The target was a bacterial STAS domain-containing protein.

Target sequence: MAIIECQPDLDIAAAATLHRQLLDALQTQQPLEIDGRAVRKIHTAVLQLFLSLMNEAKARAVPVHWRNPSPALLEGARLLGLAEPLGLEPDAGSR

Starting antibody Fv, numbered sequentially along each chain: VH: QVQLVQSGAEVKKPGASVKVSCKAFGYTFTDYNIHWVRQAPGQGLEWVGWINIYNGNSNYAQKFQGRVTMTRDTSISTAYMELSRLRSDDTAVYYCARFHFFKAAFVIWGQGTMVTVSS VL: DIQMTQSPSSVSASVGDRVTIACRASESISKYLNWYQQRPGKAPQLLIYAADNLHSGVPSRFSGSGSGTDFTLTINSLQPEDFATYYCQQYLSMPYTFGGGTKLEIK

Here is the predicted structure of the unmutated complex.
């Protein structure tokens, strides 16, 4: 089981380290958790990285859960139209 | 309306094969994976395996490995489970279920297909 | 494979009662556990995912708790429609496995 605790500033400089963490976590073949509570700023590149992660996790049958996504994380996803593919939309019933 | 509609009940003899279909409605079929779960009469639920609808890759519980094949036809939005070399303890209702990736749970289920194996 | 043990196997209760159903995993599964309700002759329906998250549309009288090996489904103020069989299910690792079920009956 792997838990990734996000840094407050998820900028381009953070992307390479985060990418390695996420790929290593996928190798365990167990559920991955991403704790987003600390996120205050998030760059578009990091949101795209999370999207790539979700696609790879689906292909590997590895469940991915968000923990406490911050308002900044939610707003960043919404503004780019990525809330639904990242699993960051409010639950809308039995979709 | 999102739903999964399965093929009708089957009665088979030991040693035969059965192929159950699961047709998807109301959503983009290739966006979600399909799992198969069975339930013997009066018993609990047992996971059989799953198929990645986008790429066709599948994975099965070890006890079914070598006897089960899961496939799909994306042109008609239909998933299939074929179980061979049937025996009496394969008698069960077979469900297909759409996996919700972010809940990691089976949210949409087919109505079930009764497969009875008897001599 | 991870074995899931439910208790009790059945329980009789009255409308308005509070009921708890236990589920124990043979090894730690963190919080990777779902609860389903199955009415007679119907497919299961999701109630709770990831141990304590209520699926949308499910009444708030249902709640889940626990982590590790011990989990509980609680139904506060039973309603007539709650008389069904309840299953827990782990998703830490494949094969996914279910508990043996708990049948909730009208007293």
């Amino acid at each position: 089981m792997a838990i990734i605790e996000c840094q407050p500033d998820l900028d381009i400089a953070a992307a390479a380290t985060l990418h390695r963490q996420l790929l290593d976590a996928l190798q365990t073949q167990q559920p991955l958790e991403i704790d987003g509570r600390a996120v205050r700023k998030i760059h578009t590149a990091v949101l795209q990285l999370f999207l790539s992660l979700m696609n790879e996790a689906k292909a590997r049958a590895v469940p991915v859960h968000w923990r406490n996504p911050s308002p900044a994380l939610l707003e960043g996803a919404r503004l780019l139209g990525l809330a639904e593919p990242l699993g960051l939309e409010p639950d809308a019933g039995s979709r | 309306q999102v739903q999964l509609v399965q093929s009708g009940a089957e009665v088979k003899k030991p040693g035969a094969s059965v192929k159950v279909s699961c047709k998807a409605f109301g959503y983009t079929f290739t966006d979600y994976n399909i799992h198969w779960v069975r339930q013997a009469p009066g018993q609990g639920l047992e996971w059989v395996g799953w198929i990645n609808i986008y790429n066709g890759n599948s994975n099965y519980a070890q006890k079914f490995q070598g006897r089960v094949t899961m496939t799909r036809d994306t042109s008609i939005s239909t998933a299939y489970m074929e179980l061979s070399r049937l025996r009496s303890d394969d008698t069960a209702v077979y469900y297909c279920a759409r996996f919700h990736f972010f809940k990691a749970a089976f949210v949409i289920w087919g109505q079930g297909t009764m497969v009875t194996v008897s001599s | 494979d991870i074995q899931m043990t439910q208790s009790p196997s059945s329980v009789s209760a009255s409308v308005g009662d509070r009921v708890t159903i236990a589920c124990r995993a043979s090894e730690s599964i963190s919080k990777y556990l779902n609860w389903y309700q199955q009415r007679p002759g119907k497919a299961p329906q999701l109630l709770i995912y990831a141990a304590d998250n209520l699926h949308s549309g499910v009444p708030s009288r249902f709640s889940g708790s626990g982590s590790g090996t011990d989990f509980t489904l609680t139904i506060n103020s039973l309603q007539p429609e709650d008389f069904a069989t309840y299953y827990c299910q782990q998703y830490l690792s494949m094969p996914y496995t279910f508990g043996g079920g708990t049948k909730l009956e009208i007293k």

Nothing was assayed; all structures and effects on binding were computed by a model.

## Design 1: VH Phe101 and VL His55

The first design combined VH p.Phe101Glu in CDR-H3 with VL p.His55Tyr in CDR-L2. The phenylalanine had rested against target Ala57, Lys58, Pro63 and Val64, whereas the histidine had no stable contact. The design ranked lower than the starting Fv. VH Glu101 formed a salt bridge with target Lys58 and a backbone hydrogen bond with Val64, while VL Tyr55 remained unengaged. The charge pair may not have repaid the lost packing and the cost of desolvating a carboxylate.

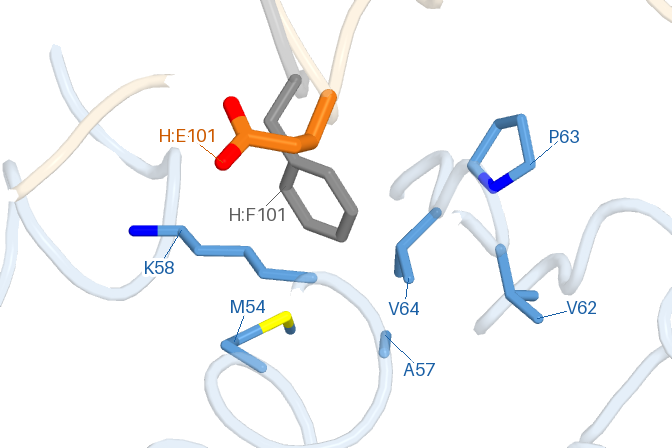
VH p.Phe101Glu near target Lys58 and Val64, with the old side chain gray, the new one orange and target residues blue. Here and below, any dashes link polar atoms that lie close in one sampled model; the text goes by what most predictions agree on, which may be fewer bonds.

## Design 2: VH Phe101 and VL Ser93

VH p.Phe101Glu was next paired with VL p.Ser93Arg, at a CDR-L3 position with no lasting target contact. This was a far poorer predicted binder than the start. It could not be placed reliably on the target, leaving the larger drop unexplained.

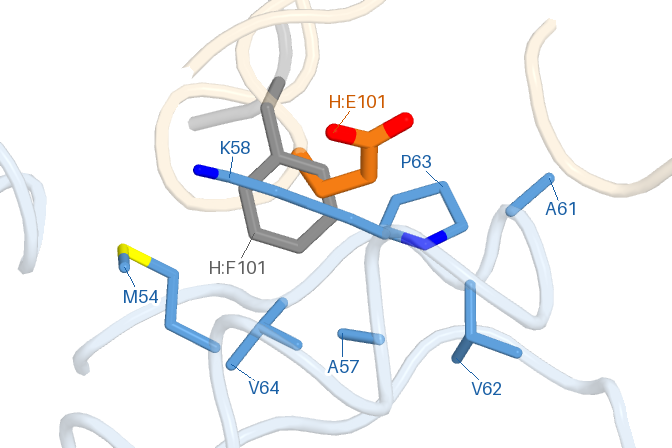
VH p.Phe101Glu beside target Lys58, Ala61 and Pro63.

## Design 3: VH Tyr32 and VL Tyr32

VH p.Tyr32Gln and VL p.Tyr32Arg altered the first CDR of each chain. Only the VL tyrosine had engaged the target, contacting Met1, Pro31 and His65 and hydrogen-bonding to Glu33. The pair ranked far below the start. No dependable complex emerged, but loss of the VL ring seemed the likelier cause.

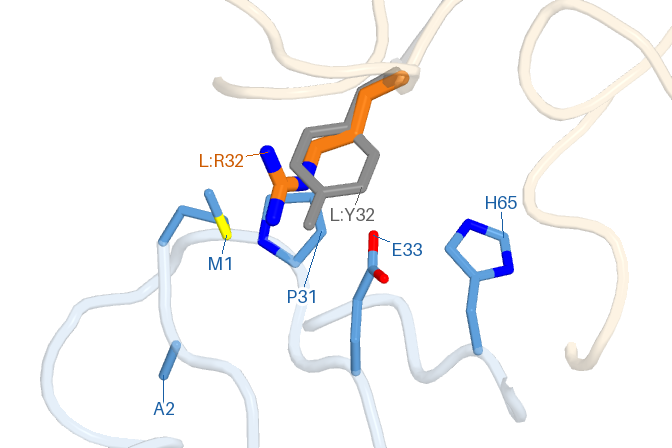
VL p.Tyr32Arg overlaid on the earlier pose, near target Pro31, Glu33 and His65.

## Design 4: VH Asn55

VH p.Asn55Arg replaced a CDR-H2 residue that had no regular partner on the target. The result was a better predicted binder and became the best design so far. The arginine formed a salt bridge with target Glu56 and lay against Ala59, while VH Asn57 gained a hydrogen bond to that alanine's backbone and VH Phe101 reached target Met54. The long, positive side chain probably helped by reaching an acid that asparagine could not.

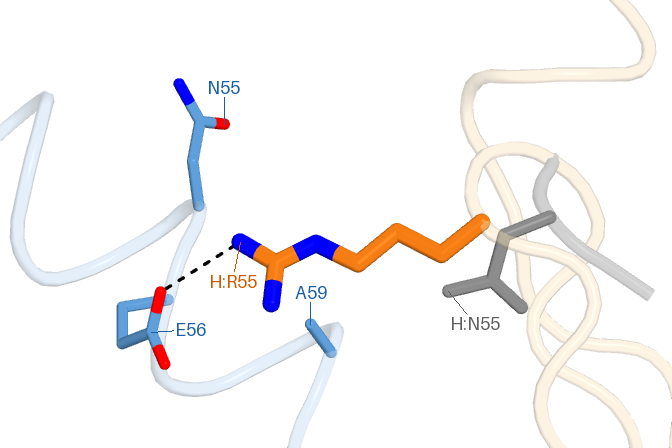
VH p.Asn55Arg beside target Glu56 and Ala59.

## Design 5: VL Tyr32

With VH Arg55 retained, VL p.Tyr32Leu replaced the ring lying against target Met1, Pro31, Glu33 and His65. The design ranked far lower than design 4. Leucine kept the first two contacts but lost those with Glu33 and His65, suggesting that hydrophobicity alone could not replace tyrosine's reach and hydrogen-bonding hydroxyl.

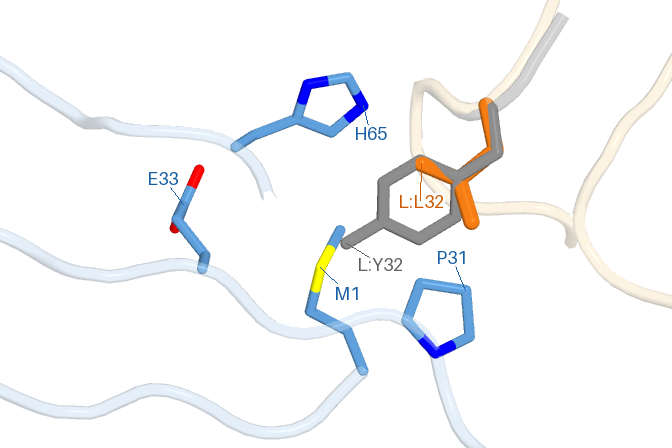
VL p.Tyr32Leu among target Met1, Pro31, Glu33 and His65.

## Design 6: VH Arg55

VH p.Arg55Leu exchanged the arginine that contacted target Glu56 and Ala59. It gave a poorer predicted binder than design 4. Leucine still touched Ala59, but the salt bridge disappeared, as did hydrogen bonds from VH Asn33 and Asn57 to the target backbone. Arginine's advantage therefore appeared to depend on its charge.

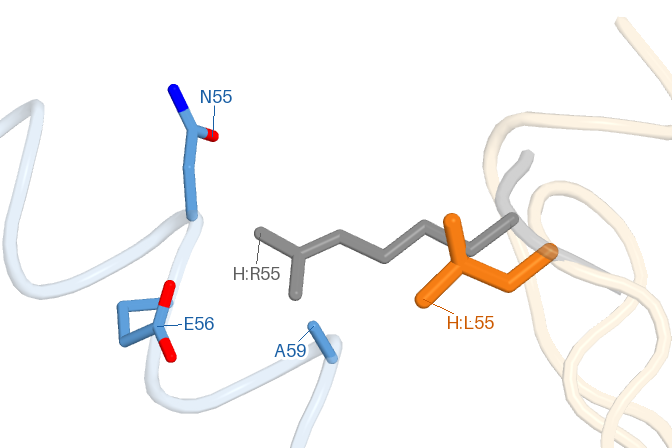
VH p.Arg55Leu near target Glu56 and Ala59.

## Design 7: VH Phe101

Here VH p.Phe101Glu was made alone, removing a ring that contacted target Met54, Ala57, Lys58 and Val62 to Val64. It ranked far below design 4. Glutamate packed only against Lys58, consistent with a charged group being ill suited to a largely nonpolar patch.

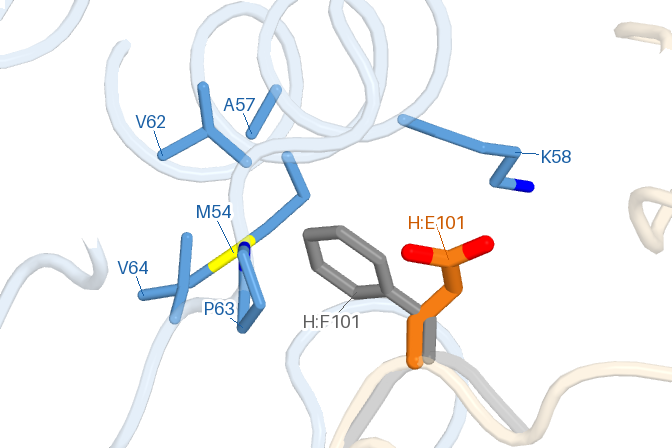
VH p.Phe101Glu among target Met54, Lys58 and Val64.

## Design 8: VH Arg98 and Phe101

VH p.Arg98Lys and p.Phe101Tyr were conservative CDR-H3 mutations. The arginine had only grazed target Ser94, while the phenylalanine filled the patch around Lys58. Together they ranked lower than design 4. The lysine made no persistent contact; the tyrosine hydrogen-bonded to the target Val62 backbone but lost Met54. Its hydroxyl may have shifted the ring, although either mutation could have been responsible.

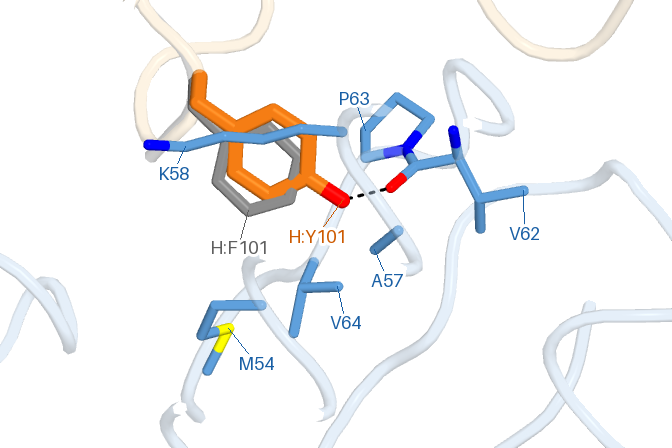
VH p.Phe101Tyr near target Met54, Lys58 and Val62.

## Design 9: VH His100 and VL Tyr91

VH p.His100Gln and VL p.Tyr91Gln changed the third CDR of each chain. The histidine had hydrogen-bonded to the target Gly93 backbone; the tyrosine had lain against target Pro31, Pro63 and His65, hydrogen-bonding to the last. A far poorer predicted binder than design 4 resulted. Its placement was uncertain, perhaps because both loops had lost an anchor.

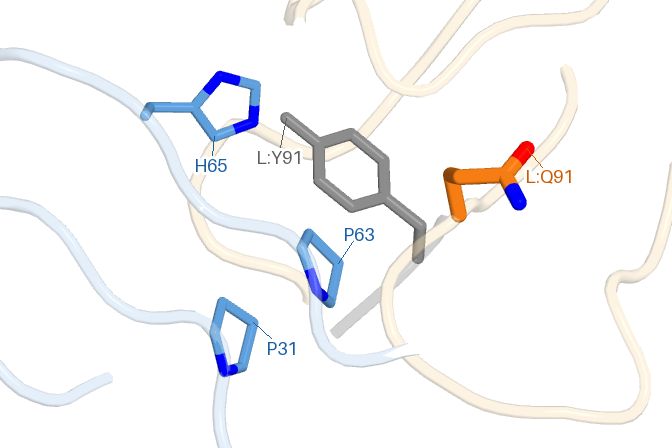
VL p.Tyr91Gln beside target Pro31, Pro63 and His65.

## Design 10: VH Phe102 and VL Leu92

VH p.Phe102Gln in CDR-H3 accompanied VL p.Leu92Gln in CDR-L3. The phenylalanine had covered target Met54, Pro85, Leu86 and Gly87, with its backbone bonded to His65, and the leucine had met target Gln30. The design ranked lower than design 4. VH Gln102 retained only Gly87, and VL Gln92 merely brushed target Gln29 to Pro31, so lost nonpolar packing was a plausible cause.

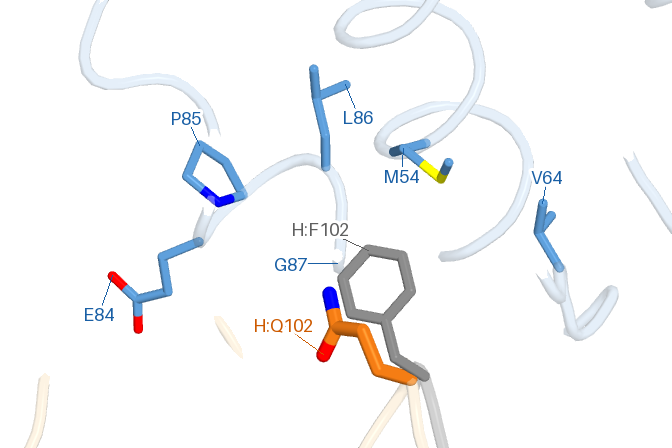
VH p.Phe102Gln near target Met54, Pro85, Leu86 and Gly87.

## Design 11: VH Phe101

VH p.Phe101Val put a small, branched side chain in place of the ring between target Met54 and Val64. This ranked far lower than design 4. Valine touched target Lys58 and Pro63 and made a backbone hydrogen bond with Val64. It presumably surrendered much of the ring's packing without offering a polar side chain in exchange.

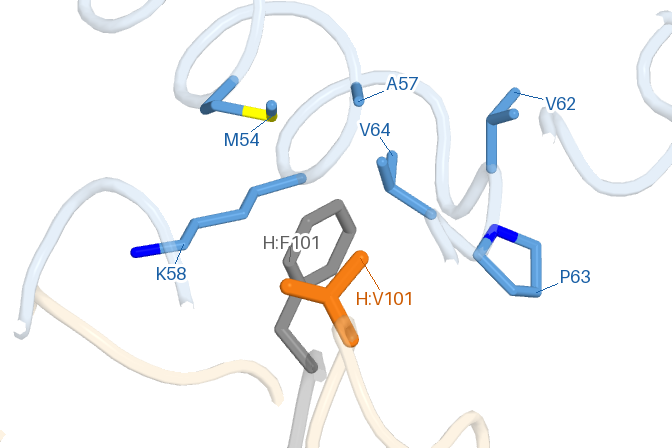
VH p.Phe101Val beside target Lys58, Pro63 and Val64.

## Design 12: VH Tyr54 and Phe101

VH p.Tyr54Glu altered an unengaged CDR-H2 residue, while VH p.Phe101Asn replaced the same ring between target Met54 and Val64. The combination was a better predicted binder and succeeded design 4 as the best design so far. Asn101 hydrogen-bonded to the target backbone at Val62 and, through its own backbone, at Val64; Glu54 lightly touched target Lys58. VH Phe99 and Phe102 gained packing against target Pro63 and Val64 respectively, although VL Tyr91 lost some. A compact, neutral amide may have suited the exposed backbone, and glutamate the nearby lysine, but neither mutation was tested alone.

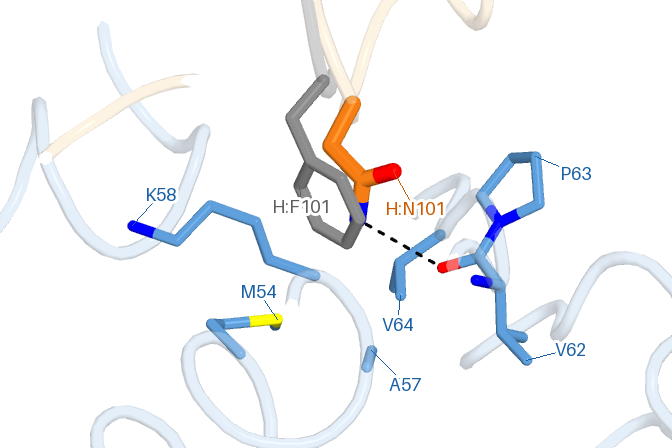
VH p.Phe101Asn near target Val62, Pro63 and Val64.

## Design 13: VH Arg55 and VL Tyr91

VH p.Arg55Tyr and VL p.Tyr91Arg replaced the salt-bridge partner of target Glu56 and the ring contacting target Pro31 and His65. The design ranked far below design 12. No reliable binding geometry was obtained, and the loss of either interaction could have contributed.

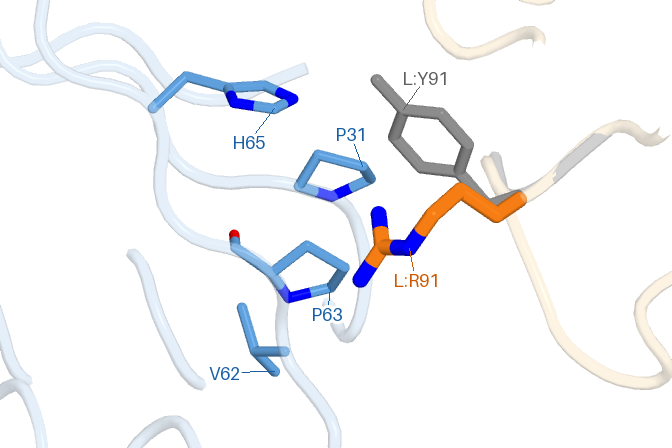
VL p.Tyr91Arg overlaid on the earlier pose, near target Pro31, Pro63 and His65.

## Design 14: VH Trp50 and VL Leu92

VH p.Trp50Glu in CDR-H2 was combined with VL p.Leu92Gln. The tryptophan had leaned on target Arg60 and Ala61, and the leucine on Gln30. This was a far poorer predicted binder than design 12. Both new residues made only glancing contacts, and glutamate formed no salt bridge with Arg60. Losing the broad indole surface probably mattered, though its effect was not isolated.

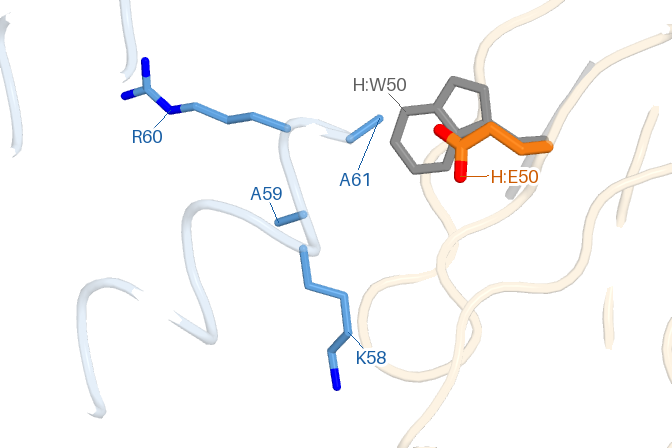
VH p.Trp50Glu beside target Arg60 and Ala61.

## Design 15: VH Asn101 and Phe102

VH p.Asn101Tyr and p.Phe102Val changed neighbors, the first bonded to the target backbone and the second covering target Met54, Val64 and Pro85 to Gly87. The pair ranked far lower than design 12. Tyrosine reached target Met54, Lys58 and the Pro85 backbone but lacked the Val62 bond, while valine packed only against Gly87. A ring at VH 101 apparently could not stand in for one at 102.

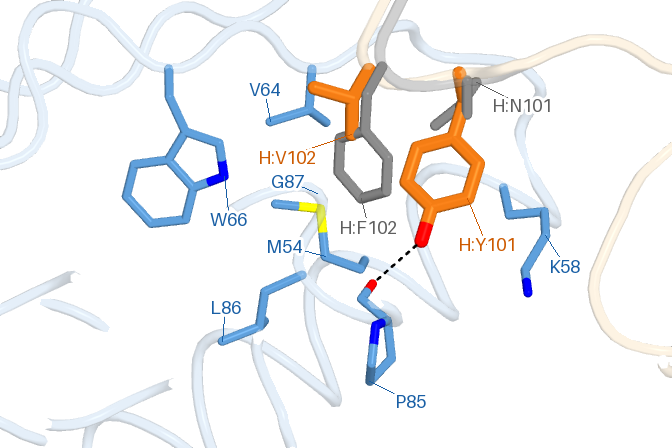
VH p.Asn101Tyr and p.Phe102Val near target Met54, Pro85 and Gly87.

## Design 16: VH Asn101 and VL Ser30

VH p.Asn101Phe replaced the residue bonded to target Val62 and Val64, and VL p.Ser30Gly removed a CDR-L1 side chain that skimmed target Met1. The design ranked lower than design 12. Phenylalanine packed against target Met54, Ala57, Lys58 and Val64 without either hydrogen bond, and glycine made no stable contact. Because VH Glu54 remained, this suggested that asparagine had contributed to design 12, although the VL mutation clouded the comparison.

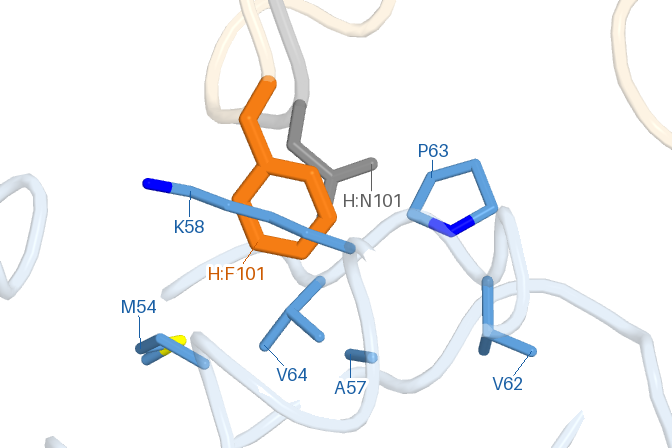
VH p.Asn101Phe among target Met54, Lys58 and Val64.

## Design 17: VH Asn52 and Phe102

VH p.Asn52Trp enlarged a CDR-H2 residue touching target Ala59, and VH p.Phe102Val shortened the side chain covering target Met54, Val64 and Pro85 to Gly87. The outcome was a far poorer predicted binder than design 12. The complex could not be modelled with confidence; crowding at the first site and a gap at the second were both possible.

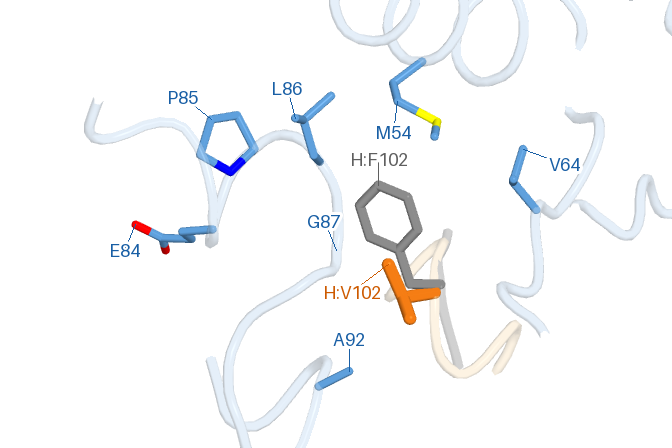
VH p.Phe102Val overlaid on the earlier pose, near target Met54, Pro85 and Leu86.

## Design 18: VH Ile53 and Ala104

VH p.Ile53Pro in CDR-H2 was paired with VH p.Ala104Gly in CDR-H3. The isoleucine had no consistent contact, and the alanine had rested on target Pro63. This design ranked higher than design 12, and both mutations were kept. Proline remained unengaged, glycine only grazed target Pro63 and His65, and VL Tyr91 regained packing against both. Removing the methyl group may have made room for that ring, or proline may have steadied its loop; the contacts did not settle which.

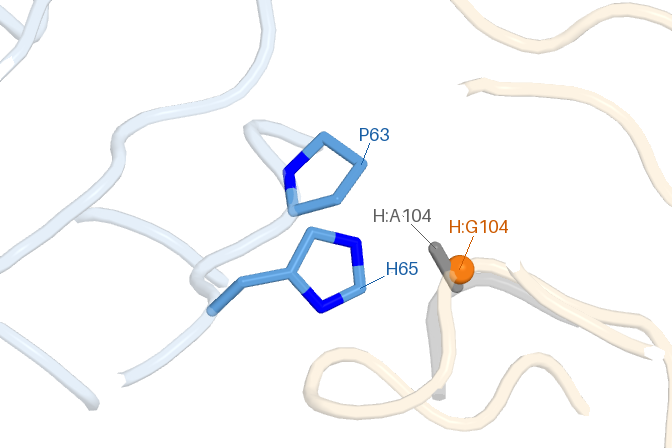
VH p.Ala104Gly beside target Pro63 and His65.

## The overall best design

Design 18 ranked highest and was a far better predicted binder than the start. It carried VH p.Ile53Pro, p.Tyr54Glu, p.Asn55Arg, p.Phe101Asn and p.Ala104Gly, with VL unchanged.

Final sequence: VH: QVQLVQSGAEVKKPGASVKVSCKAFGYTFTDYNIHWVRQAPGQGLEWVGWINPERGNSNYAQKFQGRVTMTRDTSISTAYMELSRLRSDDTAVYYCARFHNFKGAFVIWGQGTMVTVSS VL: DIQMTQSPSSVSASVGDRVTIACRASESISKYLNWYQQRPGKAPQLLIYAADNLHSGVPSRFSGSGSGTDFTLTINSLQPEDFATYYCQQYLSMPYTFGGGTKLEIK

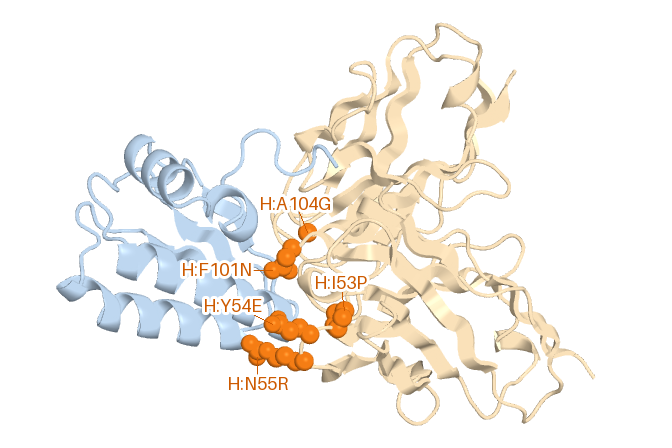
The final complex, with the target pale blue, the binder pale orange and side chains differing from the start as orange spheres.

## What the predictions favored

The predictions favored an interface carried by aromatic side chains: VH Phe102 against target Met54, Val64 and Pro85 to Gly87, VH Trp50 against target Arg60 and Ala61, and VL Tyr32 and Tyr91 around target Pro31, hydrogen-bonded to Glu33 and His65 respectively. Of these, only VL Tyr32 was mutated alone.

Around those rings, they favored a long, positive residue at VH 55 facing target Glu56 and, alongside VH Glu54, a small neutral amide at VH 101 to bond with the target backbone. VH Pro53 and Gly104 were favored as a pair. The choices to avoid were glutamate or valine at VH 101, leucine at VH 55 or VL 32, and combinations that replaced any of those anchoring rings with a smaller, polar or charged side chain.